Supplementary Note: Sequential Changes to an Antibody Fv Directed at a Roadblock/LAMTOR2 Domain-Containing Protein

The target was a Roadblock/LAMTOR2 domain-containing protein from Simonsiella muelleri, possibly a single domain of it.

Target sequence: MSRFPKAIDILSQIQELEGAIIFNFSTKEILGKITREIDLTAVVDILSTTVKHHQNLICELELLDMIEQTLITSNSYYHITYIVPQFDNVAVHAVVSRYTMLPYTIKMLEDAVYSMR

Starting Fv, numbered sequentially along each chain (H:, heavy; L:, light): VH: EVQLQESGPSLVKPSQTLSLTCSVTGDSITSDAWSWIRKFPGNKLEYMGYIYNDVIIFYHPSLKSRISITRDTSKNQYYLQLNSVTTEDTATYYCASVFLLVWGAGTTVTVSS VL: DIVLTQSPATLSVTPGDSVSLSCRASQSVSNKLHWYQQKSHESPRLLIKYATTLESGIPSRFSGSGSGTDFTLSINSVETEDFGMYFCQQTLRAPVTFGGGTKLEIK

Modelled complex:
């Protein structure tokens, strides 16, 4: 059961999606997930730490700025994280095939984030 | 309505860099992702790559070592650079939008001594 | 890379005939298959997007069908302005790929 059923529905329509997770990166609570070839449940702790480290980097550089999105490109996958601005400490993480048409995937991830209420 | 117009040289010598410009009108370049496609003699089409914002860029693996796609939002233009061209790069070059699937009229580039 | 195979390569018809053009994908592209018409020295013209959706401004004699690997573009009662090249495009996976085209010509 998901806290954000519209977002999960949008994410599930991403054809090249391997897995996705909606989580609170402070408490590590899972608020929704999609498991296809990749189950992200076991790595929510690492994902949460990674988000916090990126935010700490901005703070240490004394930039008046906020993280919106990160993209990590690996040999076989794109790993994409969005910070959900309508909620405190909520992020969406998705792993997609390197063969995806990335602009379409990014648009759908944004739609999912903006659907969260 | 969105319109795309290619511009650049029609003749380039081997080993030189081919540089093309796509001018976009009718919408902001920030509202779509933008691609370059070429059609060889014999009508075979090849997707060369796209740019989506300044960070998300795709290049066809066969071109990755010599292609660059960039954009200038203040001019509402995006660009193709193809280094070290050979006669095999002779083609009609098109710019195209990724979401709207709108194409320019194309510009024919001949690579010849 | 996903290979798109179009058939026939050339189709010779008389105005008023109805025709079907085939595009086959080497693996499923879901509905991410688009059809274009291109006449000499012109921009490709989008006819059908997402396998079945008629693009705004395109005559209703054009229609698309299929999903997955087998797709058809149909033209009901060909008109003289319909002669030219037709090609399909898949946008499910990068690199984006195209069919080799079908030339529709007057008999």

Every structure and every effect on binding described here was computed, and none was measured.

1. The first design combined two changes in CDR-L3, L:Thr91Ser and L:Ala94Ile. The pair was predicted to be damaging, and the starting Fv remained the reference. There, L:Thr91 packed against target Tyr104, while L:Ala94 paired backbone to backbone with target Tyr99 through a hydrogen bond. The variant was not placed reliably enough for its new contacts to be read. The added bulk of Ile beside that backbone pairing may have been unwelcome, but the two changes were not separated.

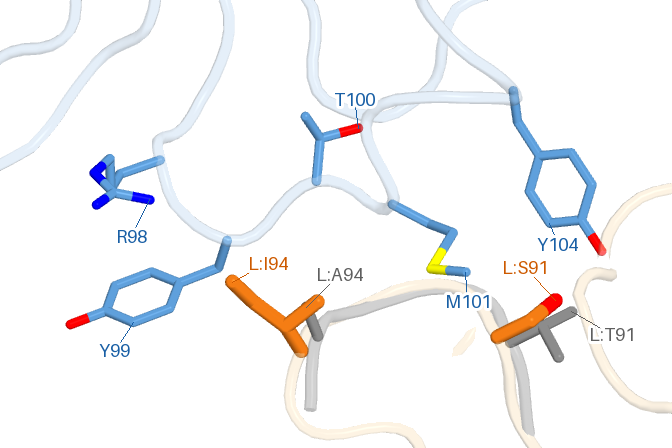
Close-up of L:Ala94Ile and L:Thr91Ser, with old side chains in gray, new ones in orange and target residues Arg98, Tyr99, Thr100, Met101 and Tyr104 in blue. Only one of the repeated predictions is pictured each time, with dashes for its possible hydrogen bonds; only those that persist from model to model count as bonds in the text.

2. Next came H:Val98Ile in CDR-H3 together with L:Val96Thr in CDR-L3. This design was superior by the score, and both changes were carried into the new reference. H:Val98 had packed on target Tyr104 and hydrogen-bonded to it through its own backbone; H:Ile98 kept both interactions and also reached target Met101. L:Val96 had itself packed on Met101, whereas L:Thr96 made no lasting contact, and H:Ile56 lost its contact with target Leu71. The larger aliphatic side chain of Ile may have helped by covering more nonpolar surface, though the contribution of each change remained unresolved.

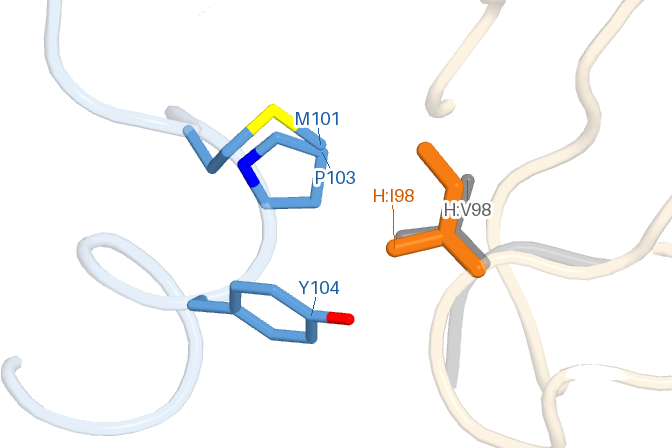
Close-up of H:Val98Ile with target residues Met101, Pro103 and Tyr104.

3. A single change in CDR-L1, L:Lys32Val, was then made. It was computed to be favorable and became part of the reference. L:Lys32 had made only glancing contact with target Gln15, but L:Val32 packed against it. Elsewhere, L:Thr91 gained a hydrogen bond to target Tyr104, and L:Thr96 now packed on target Met101. A plausible reason is that a compact, uncharged side chain suited this spot better than a long, charged one with little to engage.

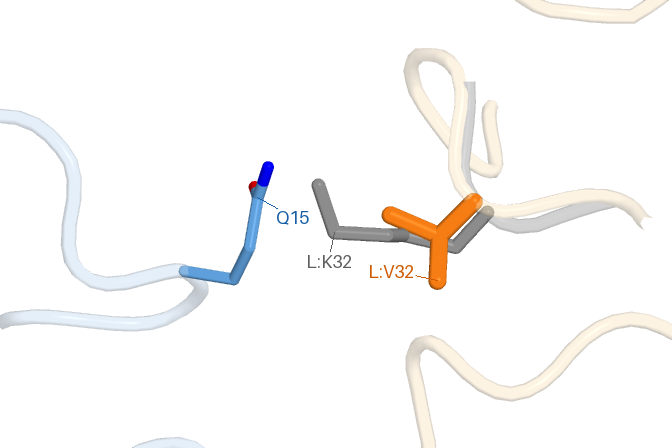
Close-up of L:Lys32Val with target residue Gln15.

4. The fourth design carried H:Tyr50His, in CDR-H2. It was predicted to be strongly damaging, so the reference was unchanged. In the reference, H:Tyr50 packed on target Met101 and Pro103; with His, no dependable arrangement of the interface emerged. His is smaller and more polar than Tyr, and probably filled this nonpolar site less well.

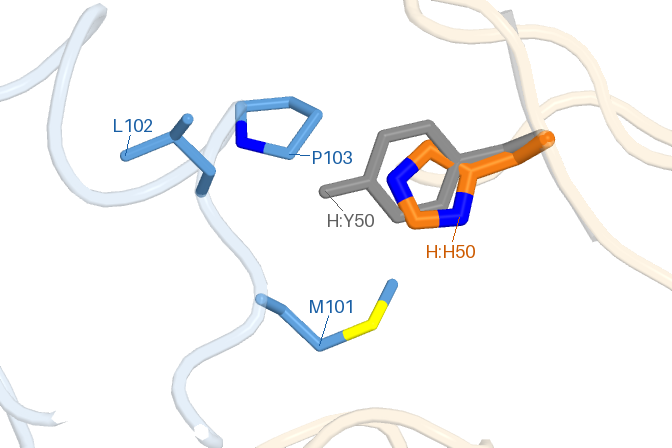
Close-up of H:Tyr50His, the variant laid onto the earlier design's pose, with target residues Met101, Leu102 and Pro103.

5. Two loops were altered together here, by H:Tyr50Trp in CDR-H2 and L:Val32Asn in CDR-L1. The combination was far inferior by the score and was not kept. It put at risk the packing of H:Tyr50 on target Met101 and Pro103 and that of L:Val32 on target Gln15, and the predicted pose was too uncertain to show what replaced them. Trp is aromatic but larger than Tyr, so a poor fit is possible; the design could not show how much Asn contributed.

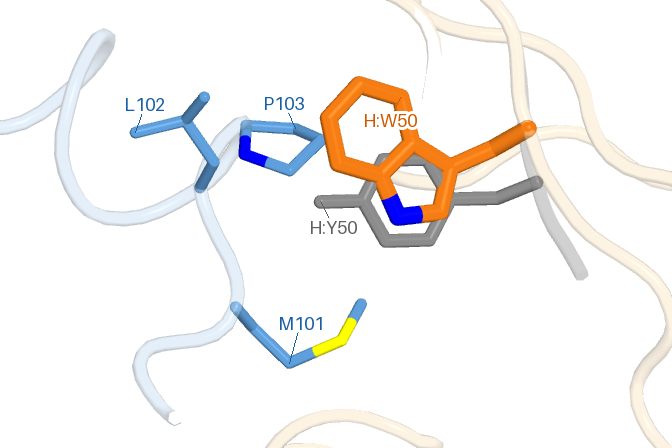
Close-up of H:Tyr50Trp with target residues Met101, Leu102 and Pro103.

6. H:Tyr52His, also in CDR-H2, was tested alone. The change was computed to be unfavorable, and the reference stood. Both the original Tyr and the new His packed on target Pro103 and Ile106, so the list of contacts did not account for the loss. The smaller, more polar ring of His may simply have made those contacts less effective.

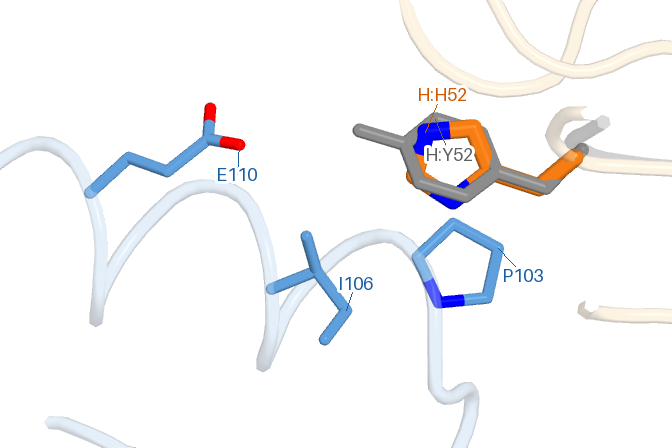
Close-up of H:Tyr52His with target residues Pro103, Ile106 and Glu110.

7. The seventh design shortened a CDR-H2 side chain by one carbon, through H:Ile56Val. It was inferior by the score, and Ile was retained. H:Ile56 packed on target Leu71, Leu102 and Ile106, whereas H:Val56 held only Leu102. The shorter side chain probably covered less of this aliphatic surface.

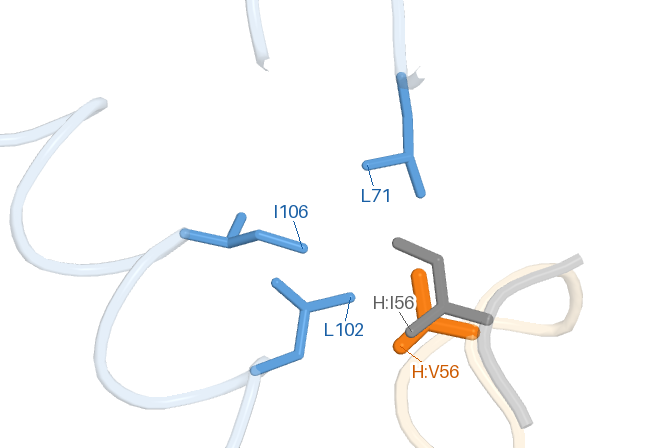
Close-up of H:Ile56Val with target residues Leu71, Leu102 and Ile106.

8. H:Tyr52Trp returned to CDR-H2 with a larger aromatic side chain. The result was predicted to be severely damaging, and the reference was again left alone. Like Tyr, Trp packed on target Pro103 and Ile106, but L:Val32, in the other chain, lost its packing on target Gln15. Extra bulk may have disturbed the fit, although the contacts did not explain so large a drop.

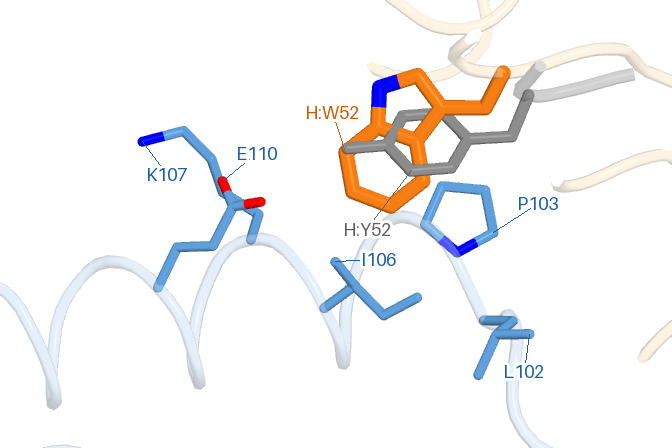
Close-up of H:Tyr52Trp with target residues Leu102, Pro103, Ile106, Lys107 and Glu110.

9. In CDR-L3, L:Arg93Glu reversed the charge of a side chain facing the target. The change was predicted to be advantageous and was carried forward. This was surprising from the contacts: L:Arg93 had formed a salt bridge with target Glu16 and packed on target Tyr99, whereas L:Glu93 placed a like charge near Glu16 while packing on both residues. The hydrogen bond from L:Thr91 to target Tyr104 was also lost. Nothing in the modelled contacts explained the gain.

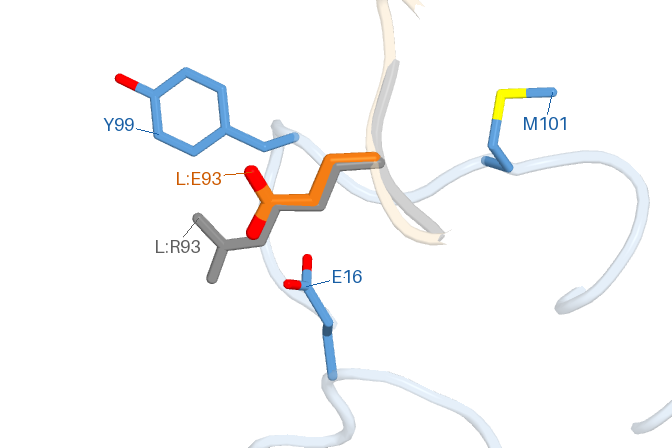
Close-up of L:Arg93Glu with target residues Glu16, Tyr99 and Met101.

10. H:Tyr50Gln in CDR-H2 was paired with L:Glu93Gln in CDR-L3. Together they were computed to be highly unfavorable, and neither was adopted. In the updated reference, H:Tyr50 packed on target Met101 and Pro103, and its side chain hydrogen-bonded to the backbone of target Leu102; L:Glu93 packed on target Glu16 and Tyr99. No trustworthy pose was available for the variant. Gln lacks the aromatic ring of Tyr, a likely handicap at H:50, but the share due to L:Gln93 was unknown.

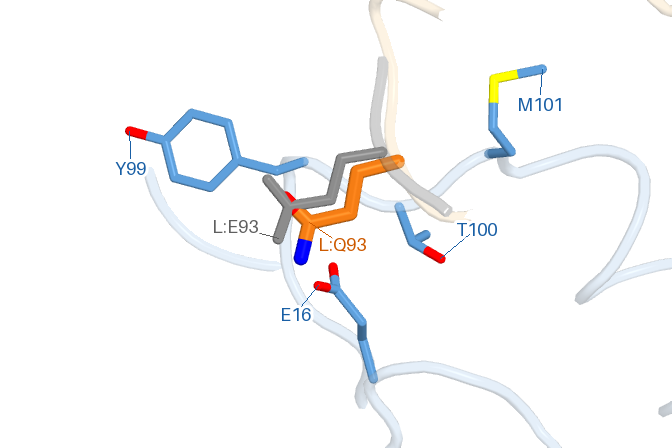
Close-up of L:Glu93Gln, the variant laid onto the earlier design's pose, with target residues Glu16, Tyr99, Thr100 and Met101.

11. Two aromatic residues of the heavy chain were replaced by aliphatic ones, through H:Tyr50Val in CDR-H2 and H:Phe99Leu in CDR-H3. The design was far inferior by the score, leaving the reference in place. H:Tyr50 had contacted target Met101, Leu102 and Pro103 as before, and H:Phe99 had packed on target Pro103, Tyr104 and Lys107. The variant's interface could not be modelled with confidence. Loss of aromatic surface may have contributed, but the design did not divide the effect between the two positions.

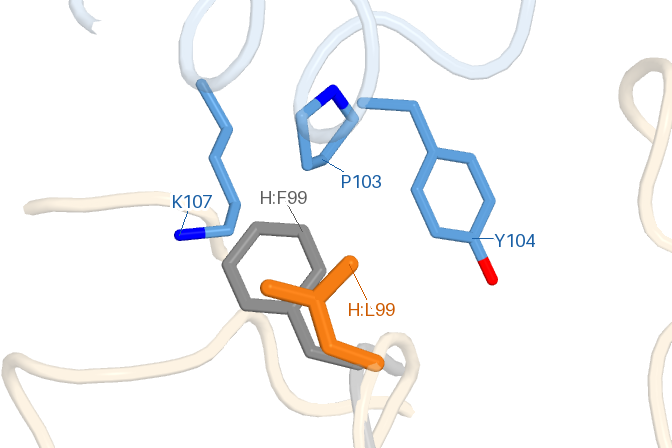
Close-up of H:Phe99Leu, the variant laid onto the earlier design's pose, with target residues Pro103, Tyr104 and Lys107.

12. L:Ala94Arg placed a long, charged side chain in CDR-L3. It was predicted to be damaging, and Ala stayed. The backbone pairing with target Tyr99 survived, and Arg added packing on Tyr99 and hydrogen bonds to target Tyr78 and the backbone of target Arg98. It also lay close to the like charge of Arg98, while L:Glu93 lost its packing on Tyr99 and L:Thr96 its packing on target Met101. Charge repulsion and the lost neighboring contacts may have outweighed the new hydrogen bonds.

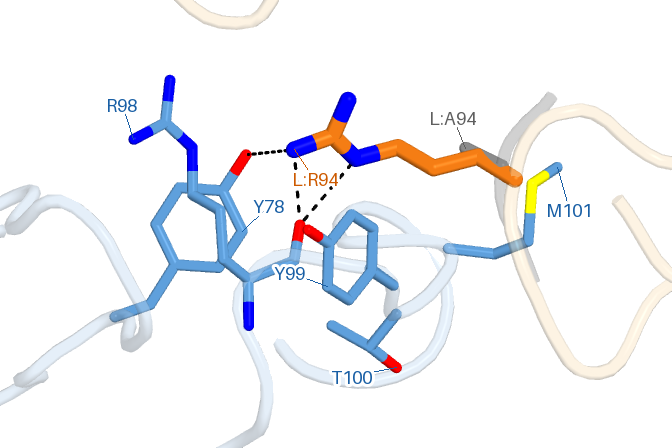
Close-up of L:Ala94Arg with target residues Tyr78, Arg98, Tyr99, Thr100 and Met101.

13. At the neighboring CDR-L3 position 92, the change was L:Leu92Arg. This design was inferior by the score and was set aside. L:Leu92 packed on target Gln15 and Glu16; Arg still packed on Glu16, formed a salt bridge with it and hydrogen-bonded to Gln15. L:Thr91 also regained its hydrogen bond to target Tyr104. The contacts looked richer, not poorer, and so left the result unexplained.

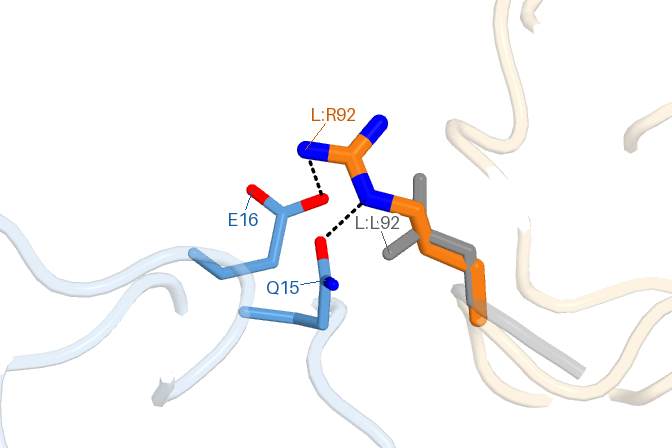
Close-up of L:Leu92Arg with target residues Gln15 and Glu16.

14. H:Tyr50Lys was examined by itself in CDR-H2. The change was predicted to be profoundly damaging, and Tyr was kept. The reference side chain packed on target Met101 and Pro103 and hydrogen-bonded to the backbone of target Leu102, but no reliable pose showed what Lys would do instead. A flexible, charged side chain was probably a poor substitute for an aromatic ring against this nonpolar surface.

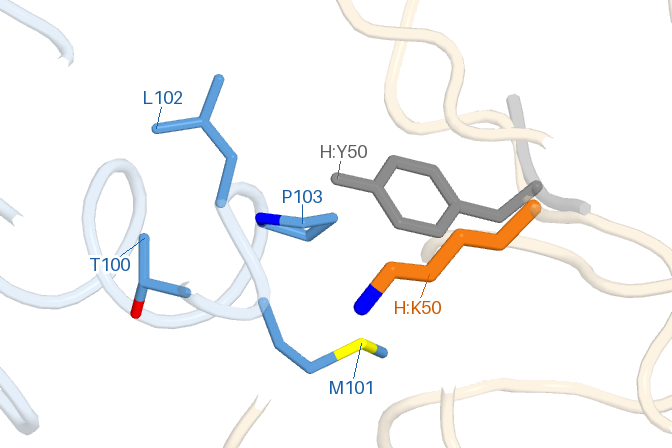
Close-up of H:Tyr50Lys, the variant laid onto the earlier design's pose, with target residues Thr100, Met101, Leu102 and Pro103.

15. The last design joined H:Tyr52Gln in CDR-H2 to L:Pro95Leu in CDR-L3. The pair was predicted to be tolerated, scoring about level with the reference, which was not replaced. H:Gln52 kept the packing on target Pro103 but lost that on target Ile106, and position L:95 made no lasting contact before or after. L:Thr91 gained a hydrogen bond to target Tyr104, and L:Leu92 a backbone pairing with target Met101; L:Glu93 lost its contact with target Glu16, and L:Thr96 its packing on Met101. These gains and losses may have roughly balanced.

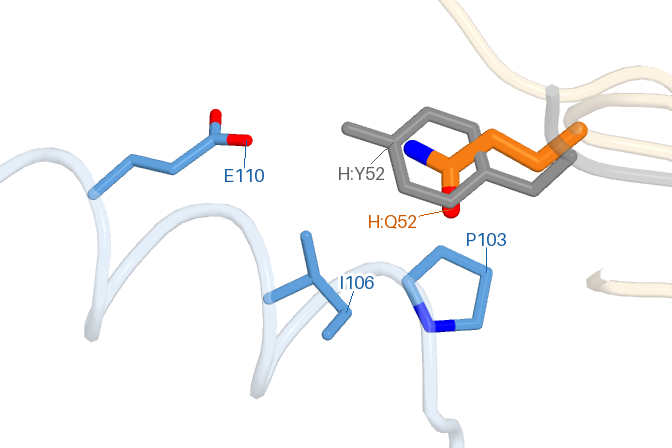
Close-up of H:Tyr52Gln with target residues Pro103, Ile106 and Glu110.

The best design overall was therefore the reference set by the ninth design, carrying H:Val98Ile, L:Val96Thr, L:Lys32Val and L:Arg93Glu. It was predicted to be far superior to the starting Fv.

Final Fv: VH: EVQLQESGPSLVKPSQTLSLTCSVTGDSITSDAWSWIRKFPGNKLEYMGYIYNDVIIFYHPSLKSRISITRDTSKNQYYLQLNSVTTEDTATYYCASIFLLVWGAGTTVTVSS VL: DIVLTQSPATLSVTPGDSVSLSCRASQSVSNVLHWYQQKSHESPRLLIKYATTLESGIPSRFSGSGSGTDFTLSINSVETEDFGMYFCQQTLEAPTTFGGGTKLEIK

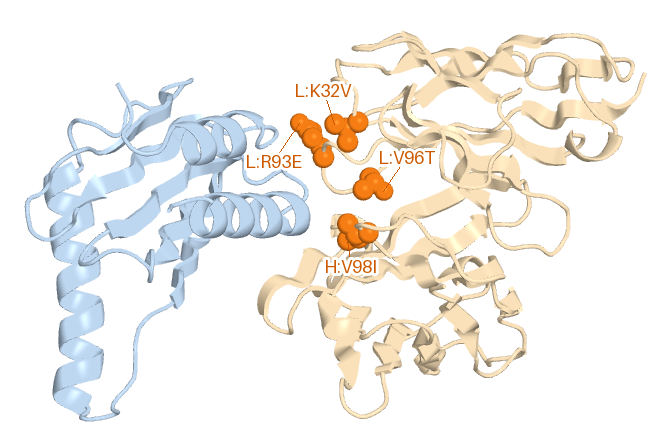
The whole final complex, with the target in pale blue, the binder in pale orange and the side chains that differ from the start as orange spheres.

For this target, the predictions favored a heavy chain that covers the nonpolar surface formed by target Met101, Leu102, Pro103, Tyr104 and Ile106. Position H:50 was the most demanding: Tyr was best kept, since His and Lys alone were each strongly damaging, and Trp, Gln and Val fared no better in combinations. At H:52, Tyr was favored over His and especially Trp; Gln was tolerated, but only alongside L:Pro95Leu. Ile was preferred to Val at H:56. Ile at H:98 was supported only together with L:Val96Thr, and Phe at H:99 is a cautious choice, as Leu was tested only beside a change at H:50.

In the light chain, the predictions favored compact, nonpolar Val over Lys at L:32, Leu over Arg at L:92 and small Ala over Arg at L:94. Ile at L:94 also belonged to a damaging pair, though its own effect was not isolated. Glu was preferred to Arg at L:93 despite lying near target Glu16, so an apparent salt bridge was not a dependable guide. What the predictions advise against most clearly is replacing H:Tyr50, enlarging H:Tyr52 to Trp, or introducing Arg at L:92 or L:94 merely to gain polar contacts.